The target was the DNA-binding protein WhiA from a Clostridiales bacterium. Its site had two parts: the side of a long helix near the start of the chain, and a patch where a proline-rich loop met a cluster of positively charged side chains.

Target sequence: MAAMGIMEARLEKELNNKVNRRCNCDDANTSKVVEAAQEQLGVIRRLRELGMLDSLPDKLRQAALAREENPSASLSELAAMMEPPITKPAMNNRMKKLTELAKEAIQ

The starting design was an 85-residue minibinder: HPLTPAEQRQRRIEKAQRQLRQLQQQLAEHRAVAAAREASMQPAAGRDPLWAEDLAINRAHDAETDRQYLDQMRMAQRLIRLLRQ

Two binder helices made the interface. Binder M75, A76 and L79 lay against the long target helix around L11 and L15. At the other patch, binder R37, M41 and N58 met the target loop from P84 to T87, while binder E53 and D54 paired with the charges of target K59, R94 and K97.

All structures and binding outcomes here were computer predictions, not measurements. Each round made one or more replacements in the incumbent, the best design up to that point, and was compared with it.

Round 1 changed L to D at position 50, in the binder's second helix. The leucine had rested against target K59 and hydrogen-bonded to it through the backbone. Predicted affinity increased, and the D50 design became the incumbent. The aspartate kept both interactions and formed no new salt bridge. A plausible reason for the gain was that a negative charge suited the positive surroundings of target K59 and K97 better than a hydrophobic side chain did.

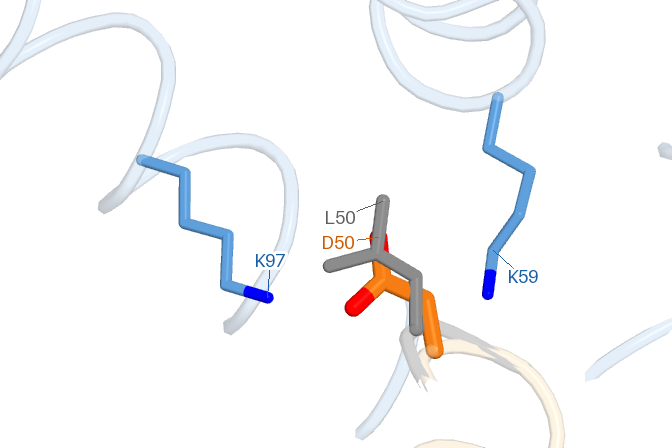
L to D at position 50, with the old side chain in gray, the new one in orange, and target K59 and K97 in blue. Only one of the repeated predictions is pictured each time, with dashes for its possible hydrogen bonds; a bond that most other predictions lack is treated as absent in the text.

Round 2 changed S to G at position 40, in the first helix, where the serine only grazed target P84 and P85. Computed binding stayed about level, so S40 remained. The glycine still brushed P84, and the serine side chain had probably contributed little.

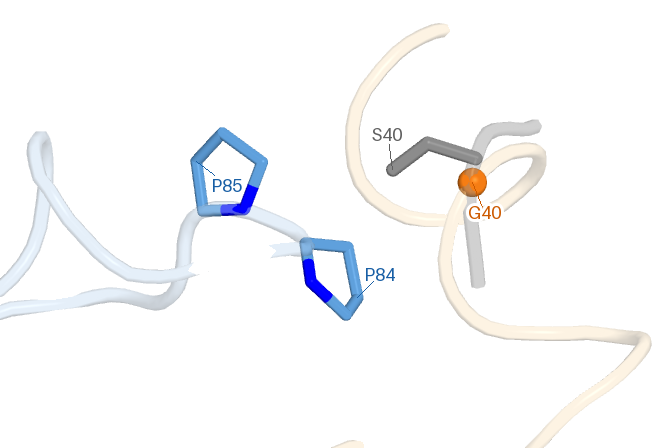
S to G at position 40, beside target P84 and P85.

In round 3 the replacement was W to Y at position 51, in the second helix. In the incumbent, the tryptophan made only glancing contact with target K59. Predicted binding was about the same, and the incumbent stood. The tyrosine settled against target K59 and P84, binder E53 gained a salt bridge to K59, and binder D54 reached target I86. The smaller ring seemed to fit, and the contacts did not explain why it brought no gain.

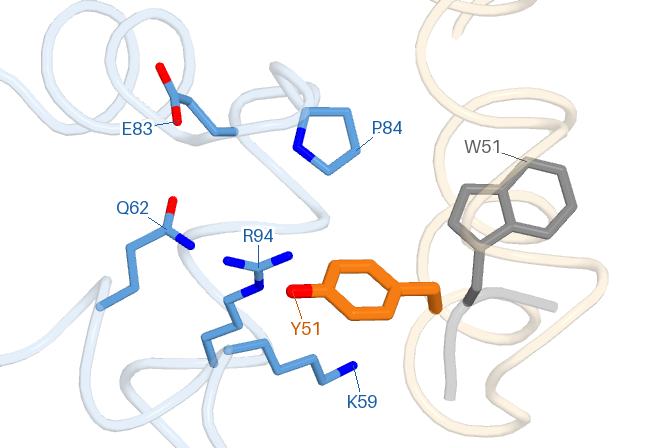
W to Y at position 51, with target K59, Q62, E83, P84 and R94.

Round 4 changed Q to I at position 72, where the second helix leaned on target K18. The modelled interface improved, and I72 was carried forward. The isoleucine lay against both K18 and R22 of the target. Binder Q22 and Q26 also came to rest on target C23, although binder L79 lost touch with target E8. Lysine and arginine carry their charges on long hydrocarbon stems, and a branched hydrophobic residue may have covered those stems better than glutamine had.

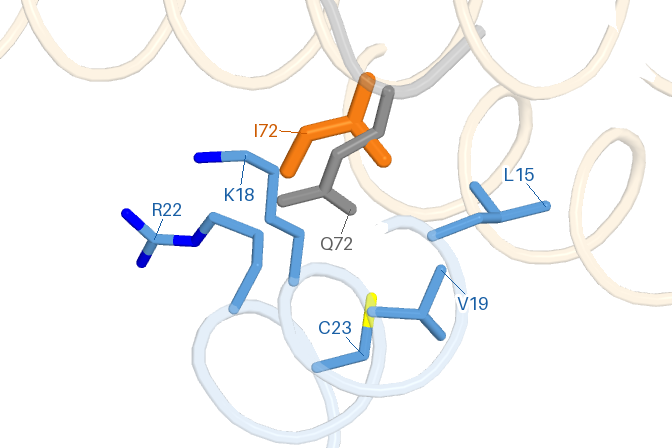
Q to I at position 72, facing target L15, K18, V19, R22 and C23.

Round 5 changed L to D at position 82, near the end of the second helix, where the leucine sat against target E8. Predicted affinity hardly moved, and the leucine stayed. The aspartate also touched E8. Bringing two acids together might have been costly, but at this edge of the interface water may have screened the charges.

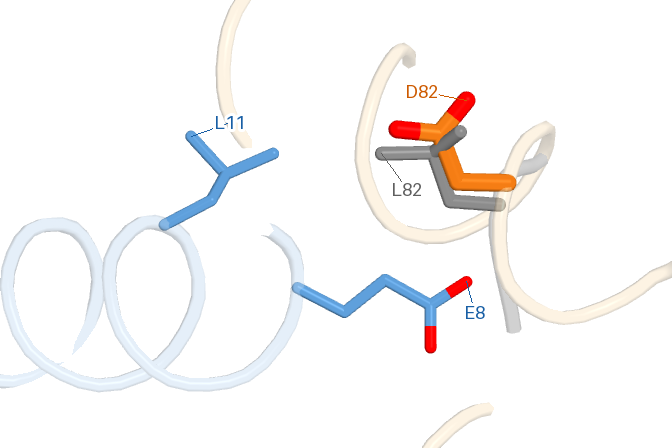
L to D at position 82, near target E8 and L11.

Round 6 tested L to I at position 82, at the same contact with target E8. The modelled interaction was about as strong as before, and the incumbent was retained. The isoleucine preserved the contact, and binder R12 added a salt bridge to E8. Together with the aspartate result, this suggested that the position was fairly indifferent to side-chain chemistry.

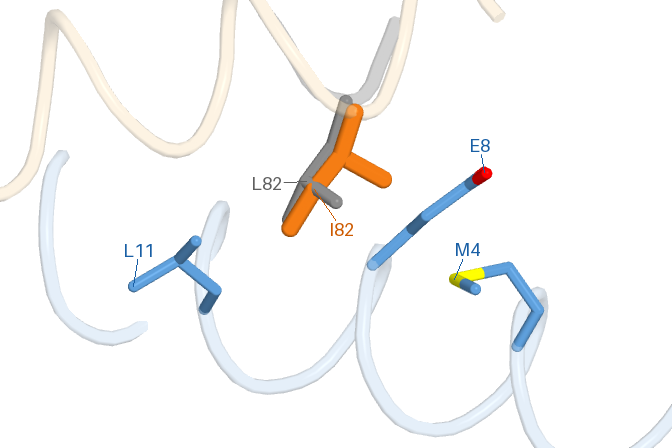
L to I at position 82, with target M4, E8 and L11.

Round 7 changed M to V at position 41, in the first helix. The methionine spanned P84 and I86 of the target loop. Computed binding was essentially unchanged, so M41 was kept. The shorter valine reached only P84, which implied that the contact between this position and I86 was dispensable.

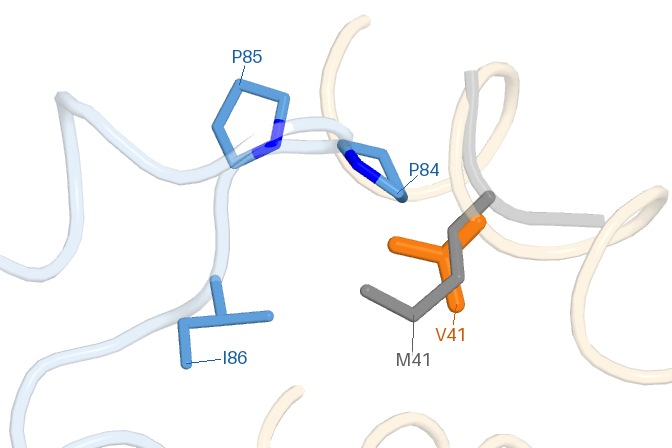
M to V at position 41, against target P84, P85 and I86.

In round 8 the replacement was P to A at position 43, a first-helix residue with no lasting contact with the target. Computed binding went up, and A43 joined the incumbent. The alanine did not engage the target either, but its binder neighbour A44 now met target P84, while binder M41 let go of target I86. The effect was probably indirect. Proline lacks the backbone amide hydrogen that a helix uses for bonding, so removing it may have let this stretch settle better against the target loop.

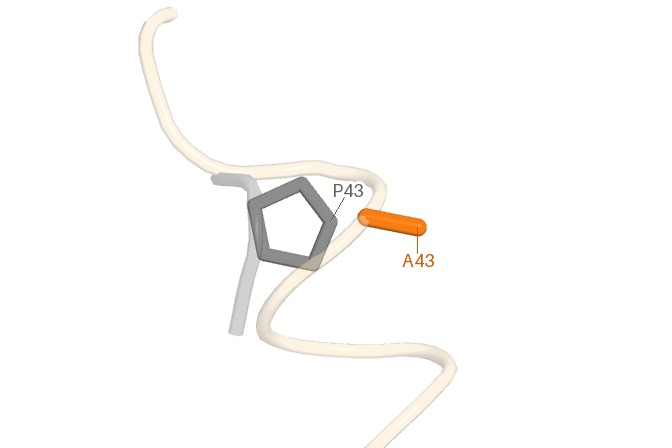
P to A at position 43, with no target residue near enough to be drawn.

Round 9 changed Q to S at position 68, in the second helix, where the glutamine hydrogen-bonded to target R22. The modelled interface was about as good as before, and Q68 stayed. Serine also bonded to R22, so a short polar side chain apparently served as well as a long one.

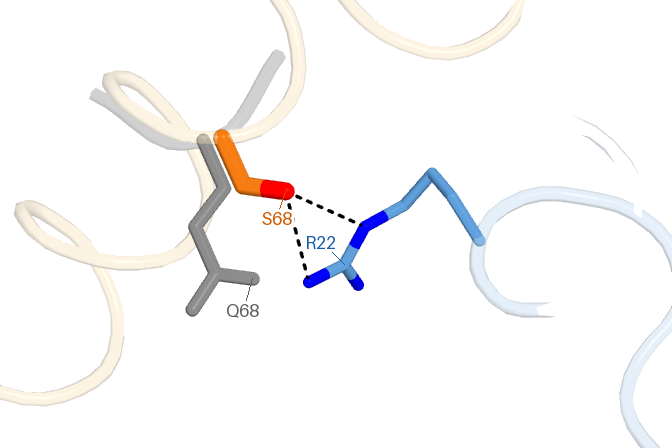
Q to S at position 68, next to target R22.

Round 10 changed A to L at position 52, a second-helix residue that did not consistently touch the target. Predicted affinity held steady, and the replacement was dropped. The leucine found no partner either, so its added hydrophobic surface presumably went unused.

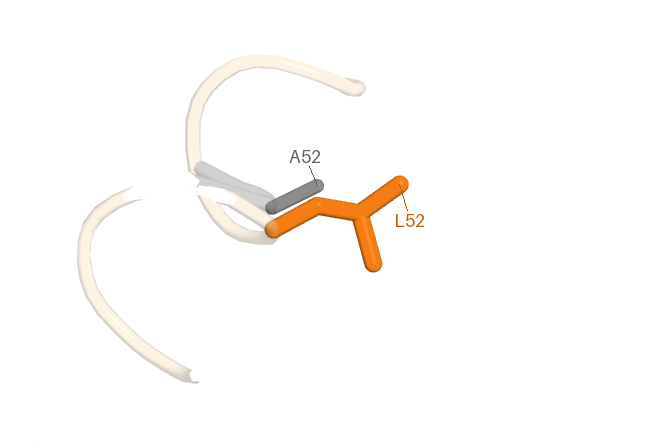
A to L at position 52, with no target residue within drawing distance.

Round 11 tested A to G at position 76, where the alanine's methyl group on the second helix pressed on target L15. Predicted binding was little changed, and the alanine remained. The glycine only skimmed L15. The loss may have been tolerated because binder M75 and Q19 also covered that leucine.

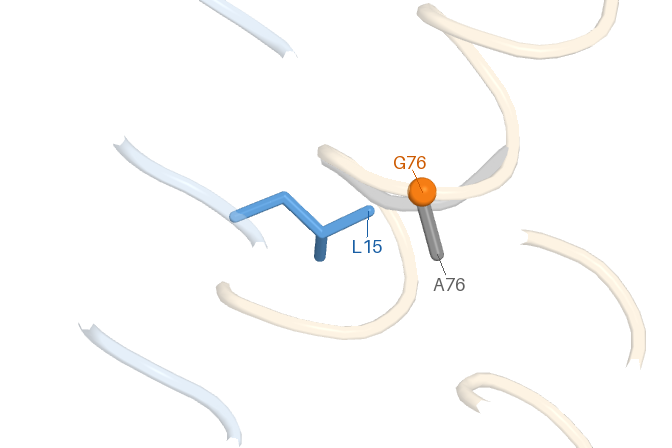
A to G at position 76, opposite target L15.

Round 12 changed Q to R at position 19, in the first helix. The glutamine lay across target L15 and V19 and hydrogen-bonded to target N16. Computed binding stayed about where it was, and so did the incumbent. The arginine kept only the V19 contact, and binder Q22 lost a hydrogen bond to target N24. These bonds may have been worth little, as often happens when water can take a partner's place.

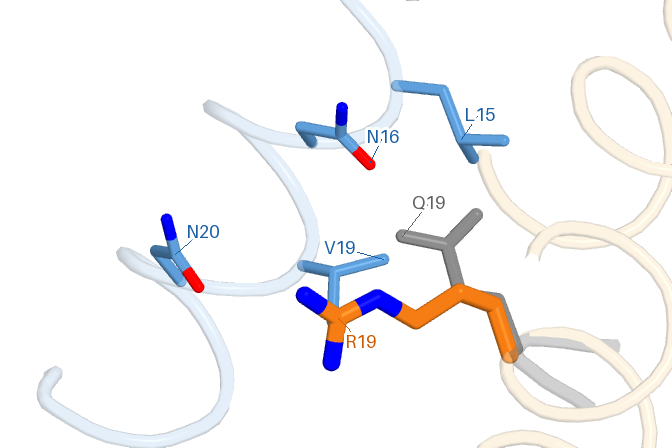
Q to R at position 19, with target L15, N16, V19 and N20.

Round 13 changed Q to I at position 19, starting from the same contacts with target L15, N16 and V19. The modelled interaction again kept about the same strength, and Q19 was retained. The isoleucine touched only L15. Binder Q22 and Q26 came away from target C23, and the bond from Q22 to target N24 disappeared. The prediction seemed to depend little on this group of contacts.

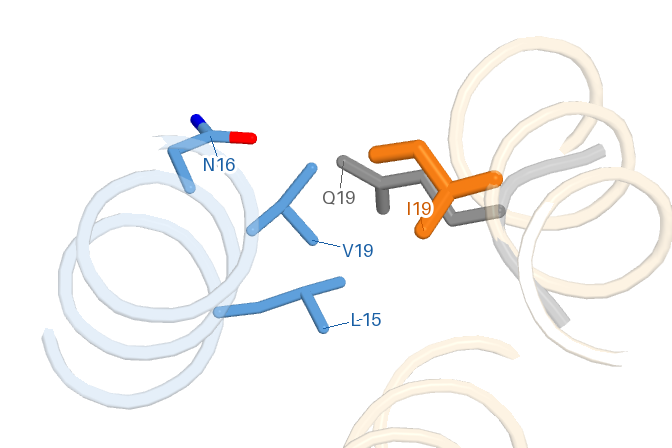
Q to I at position 19, with target L15, N16 and V19.

Round 14 combined Q to M at position 22 with H to R at position 61. On the first helix, the glutamine touched target C23 and bonded to N24; on the second, the histidine rested on target T87 and P89. Predicted binding was far weaker, and neither replacement was kept. The methionine stayed on C23 without the hydrogen bond, and the arginine still met T87 and P89. The N24 bond had been lost harmlessly in rounds 12 and 13, so its absence was a poor explanation. A long, positive arginine may have been unwelcome near the target's basic patch, but neither replacement was tested alone and the cause remained open.

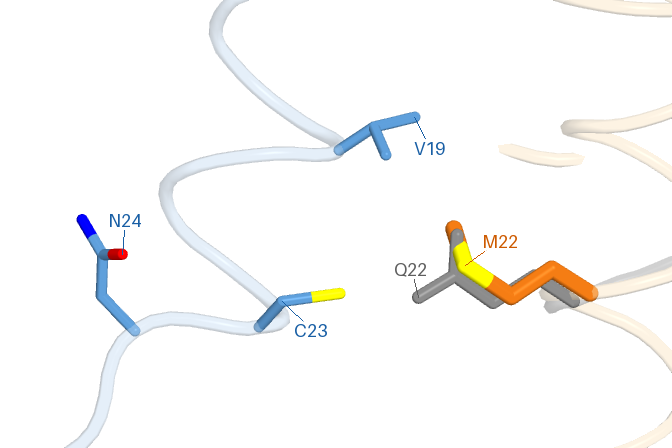
Q to M at position 22, near target V19, C23 and N24.

In round 15 the replacement was R to F at position 9, early in the first helix, where the arginine formed a salt bridge with target E8. Predicted affinity was much the same, and R9 stayed. The phenylalanine made no persistent contact with the target, suggesting that this peripheral salt bridge had added little.

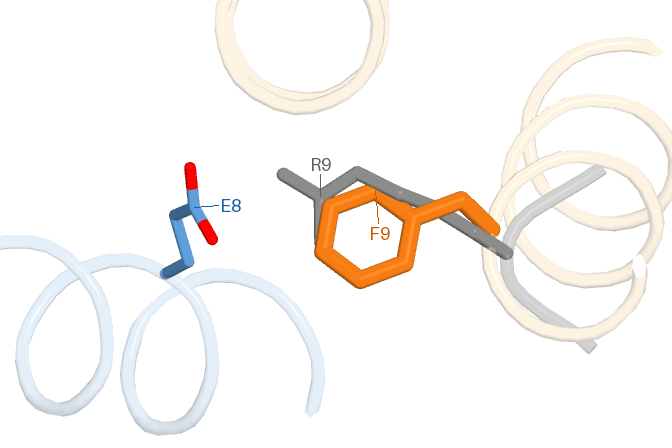
R to F at position 9, near target E8.

Round 16 paired W to Y at position 51 with A to R at position 56, both in the second helix. Neither old residue held a stable contact with the target in the incumbent. The modelled interaction got stronger, and both replacements were carried forward. The tyrosine nestled against target K59 and P84, while the arginine had no regular partner on the target. Tyrosine alone had made those same contacts without benefit in round 3, on an earlier incumbent, so it could not simply take the credit. The gain might have come from an indirect effect of binder R56, from the pair together, or from the intervening replacements making Y51 more useful.

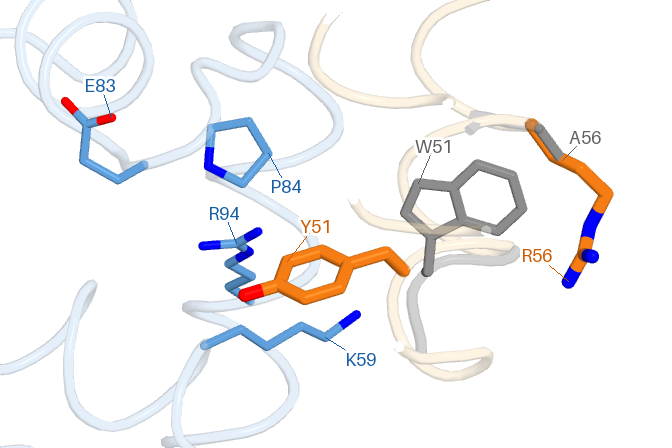
W to Y at position 51 and A to R at position 56, with target K59, E83, P84 and R94.

Round 17 combined D to E at position 50 with D to Y at position 54. Binder D50 lay against target K59 and bonded to it through the backbone, while binder D54 formed salt bridges with target K59 and R94 and touched I86. The modelled interface deteriorated sharply, and both aspartates were retained. The binder had shifted to a different pose. Its E50 paired with target R45 but sat near the like charge of target E49, and its Y54 merely brushed target L41 and R45. Binder R37 lost target P85 and I86, and binder M41 lost P84. The likeliest cause was that a bulky, neutral ring could not stand in for the charged anchor at position 54, though the longer acid at position 50 may have contributed.

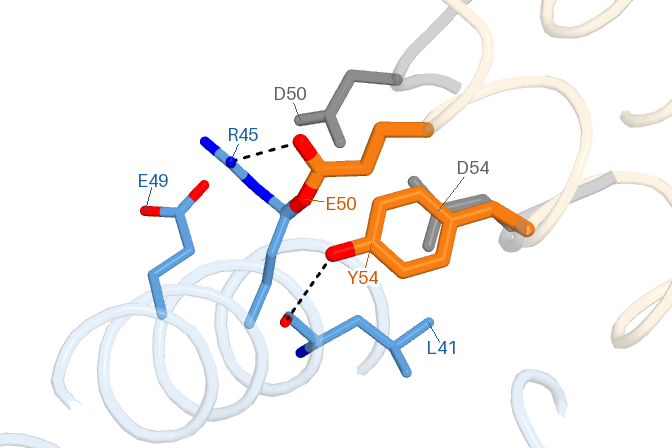
D to E at position 50 and D to Y at position 54, with the old binder laid onto the new pose beside target L41, R45 and E49.

Round 18 changed A to E at position 60, a second-helix residue without a sustained target contact. Computed binding showed no real change, and the incumbent stood. The glutamate did not engage the target either, which suggested that extra negative charge helped only when suitably placed.

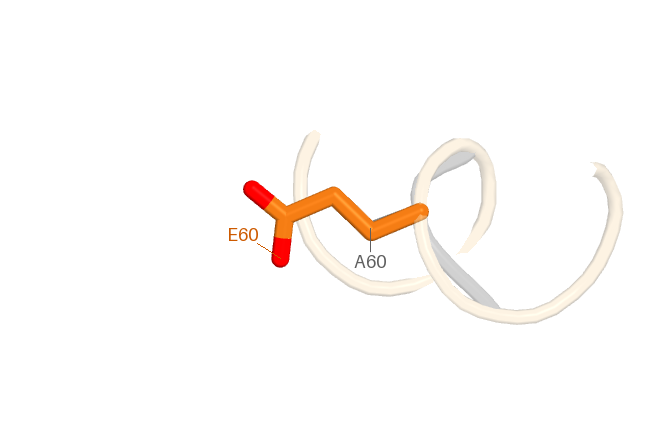
A to E at position 60, with no target residue close enough to appear.

The best design overall was the incumbent from round 16: HPLTPAEQRQRRIEKAQRQLRQLQQQLAEHRAVAAAREASMQAAAGRDPDYAEDLRINRAHDAETDRQYLDIMRMAQRLIRLLRQ

It carried L to D at position 50, Q to I at position 72, P to A at position 43, W to Y at position 51 and A to R at position 56. Its predicted binding was far stronger than that of the starting design, and its interface was modelled with confidence.

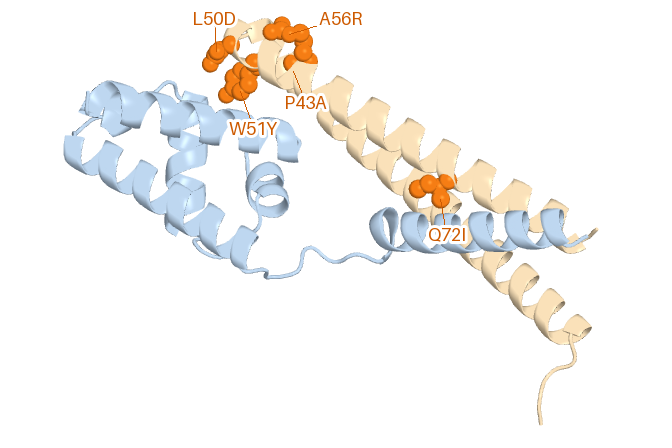
The whole final complex, with the target in pale blue, the binder in pale orange, and the side chains that differ from the start as orange spheres.

Taken together, the predictions favored acidic binder residues facing the target's basic patch: D50 beside K59, E53 between K59 and K97, and D54 between K59 and R94. Around them, the best design covered the target surface from P84 to N93 with binder R37, M41, A44, I57, N58 and H61. Helix-friendly alanine was preferred to proline at binder position 43, and Y51 was favored in combination with R56. Along the long target helix, the predictions favored a hydrophobic isoleucine at binder position 72, against target K18 and R22. Binder Y69, M75 and L79 continued that nonpolar strip, although they were never varied.

Binder positions 9, 19, 40, 41, 52, 60, 68, 76 and 82 tolerated the replacements tried but gained nothing from them. The predictions argued against two combinations: M22 with R61, and E50 with Y54. They favored keeping glutamine and histidine at binder positions 22 and 61, and short acidic side chains at 50 and 54.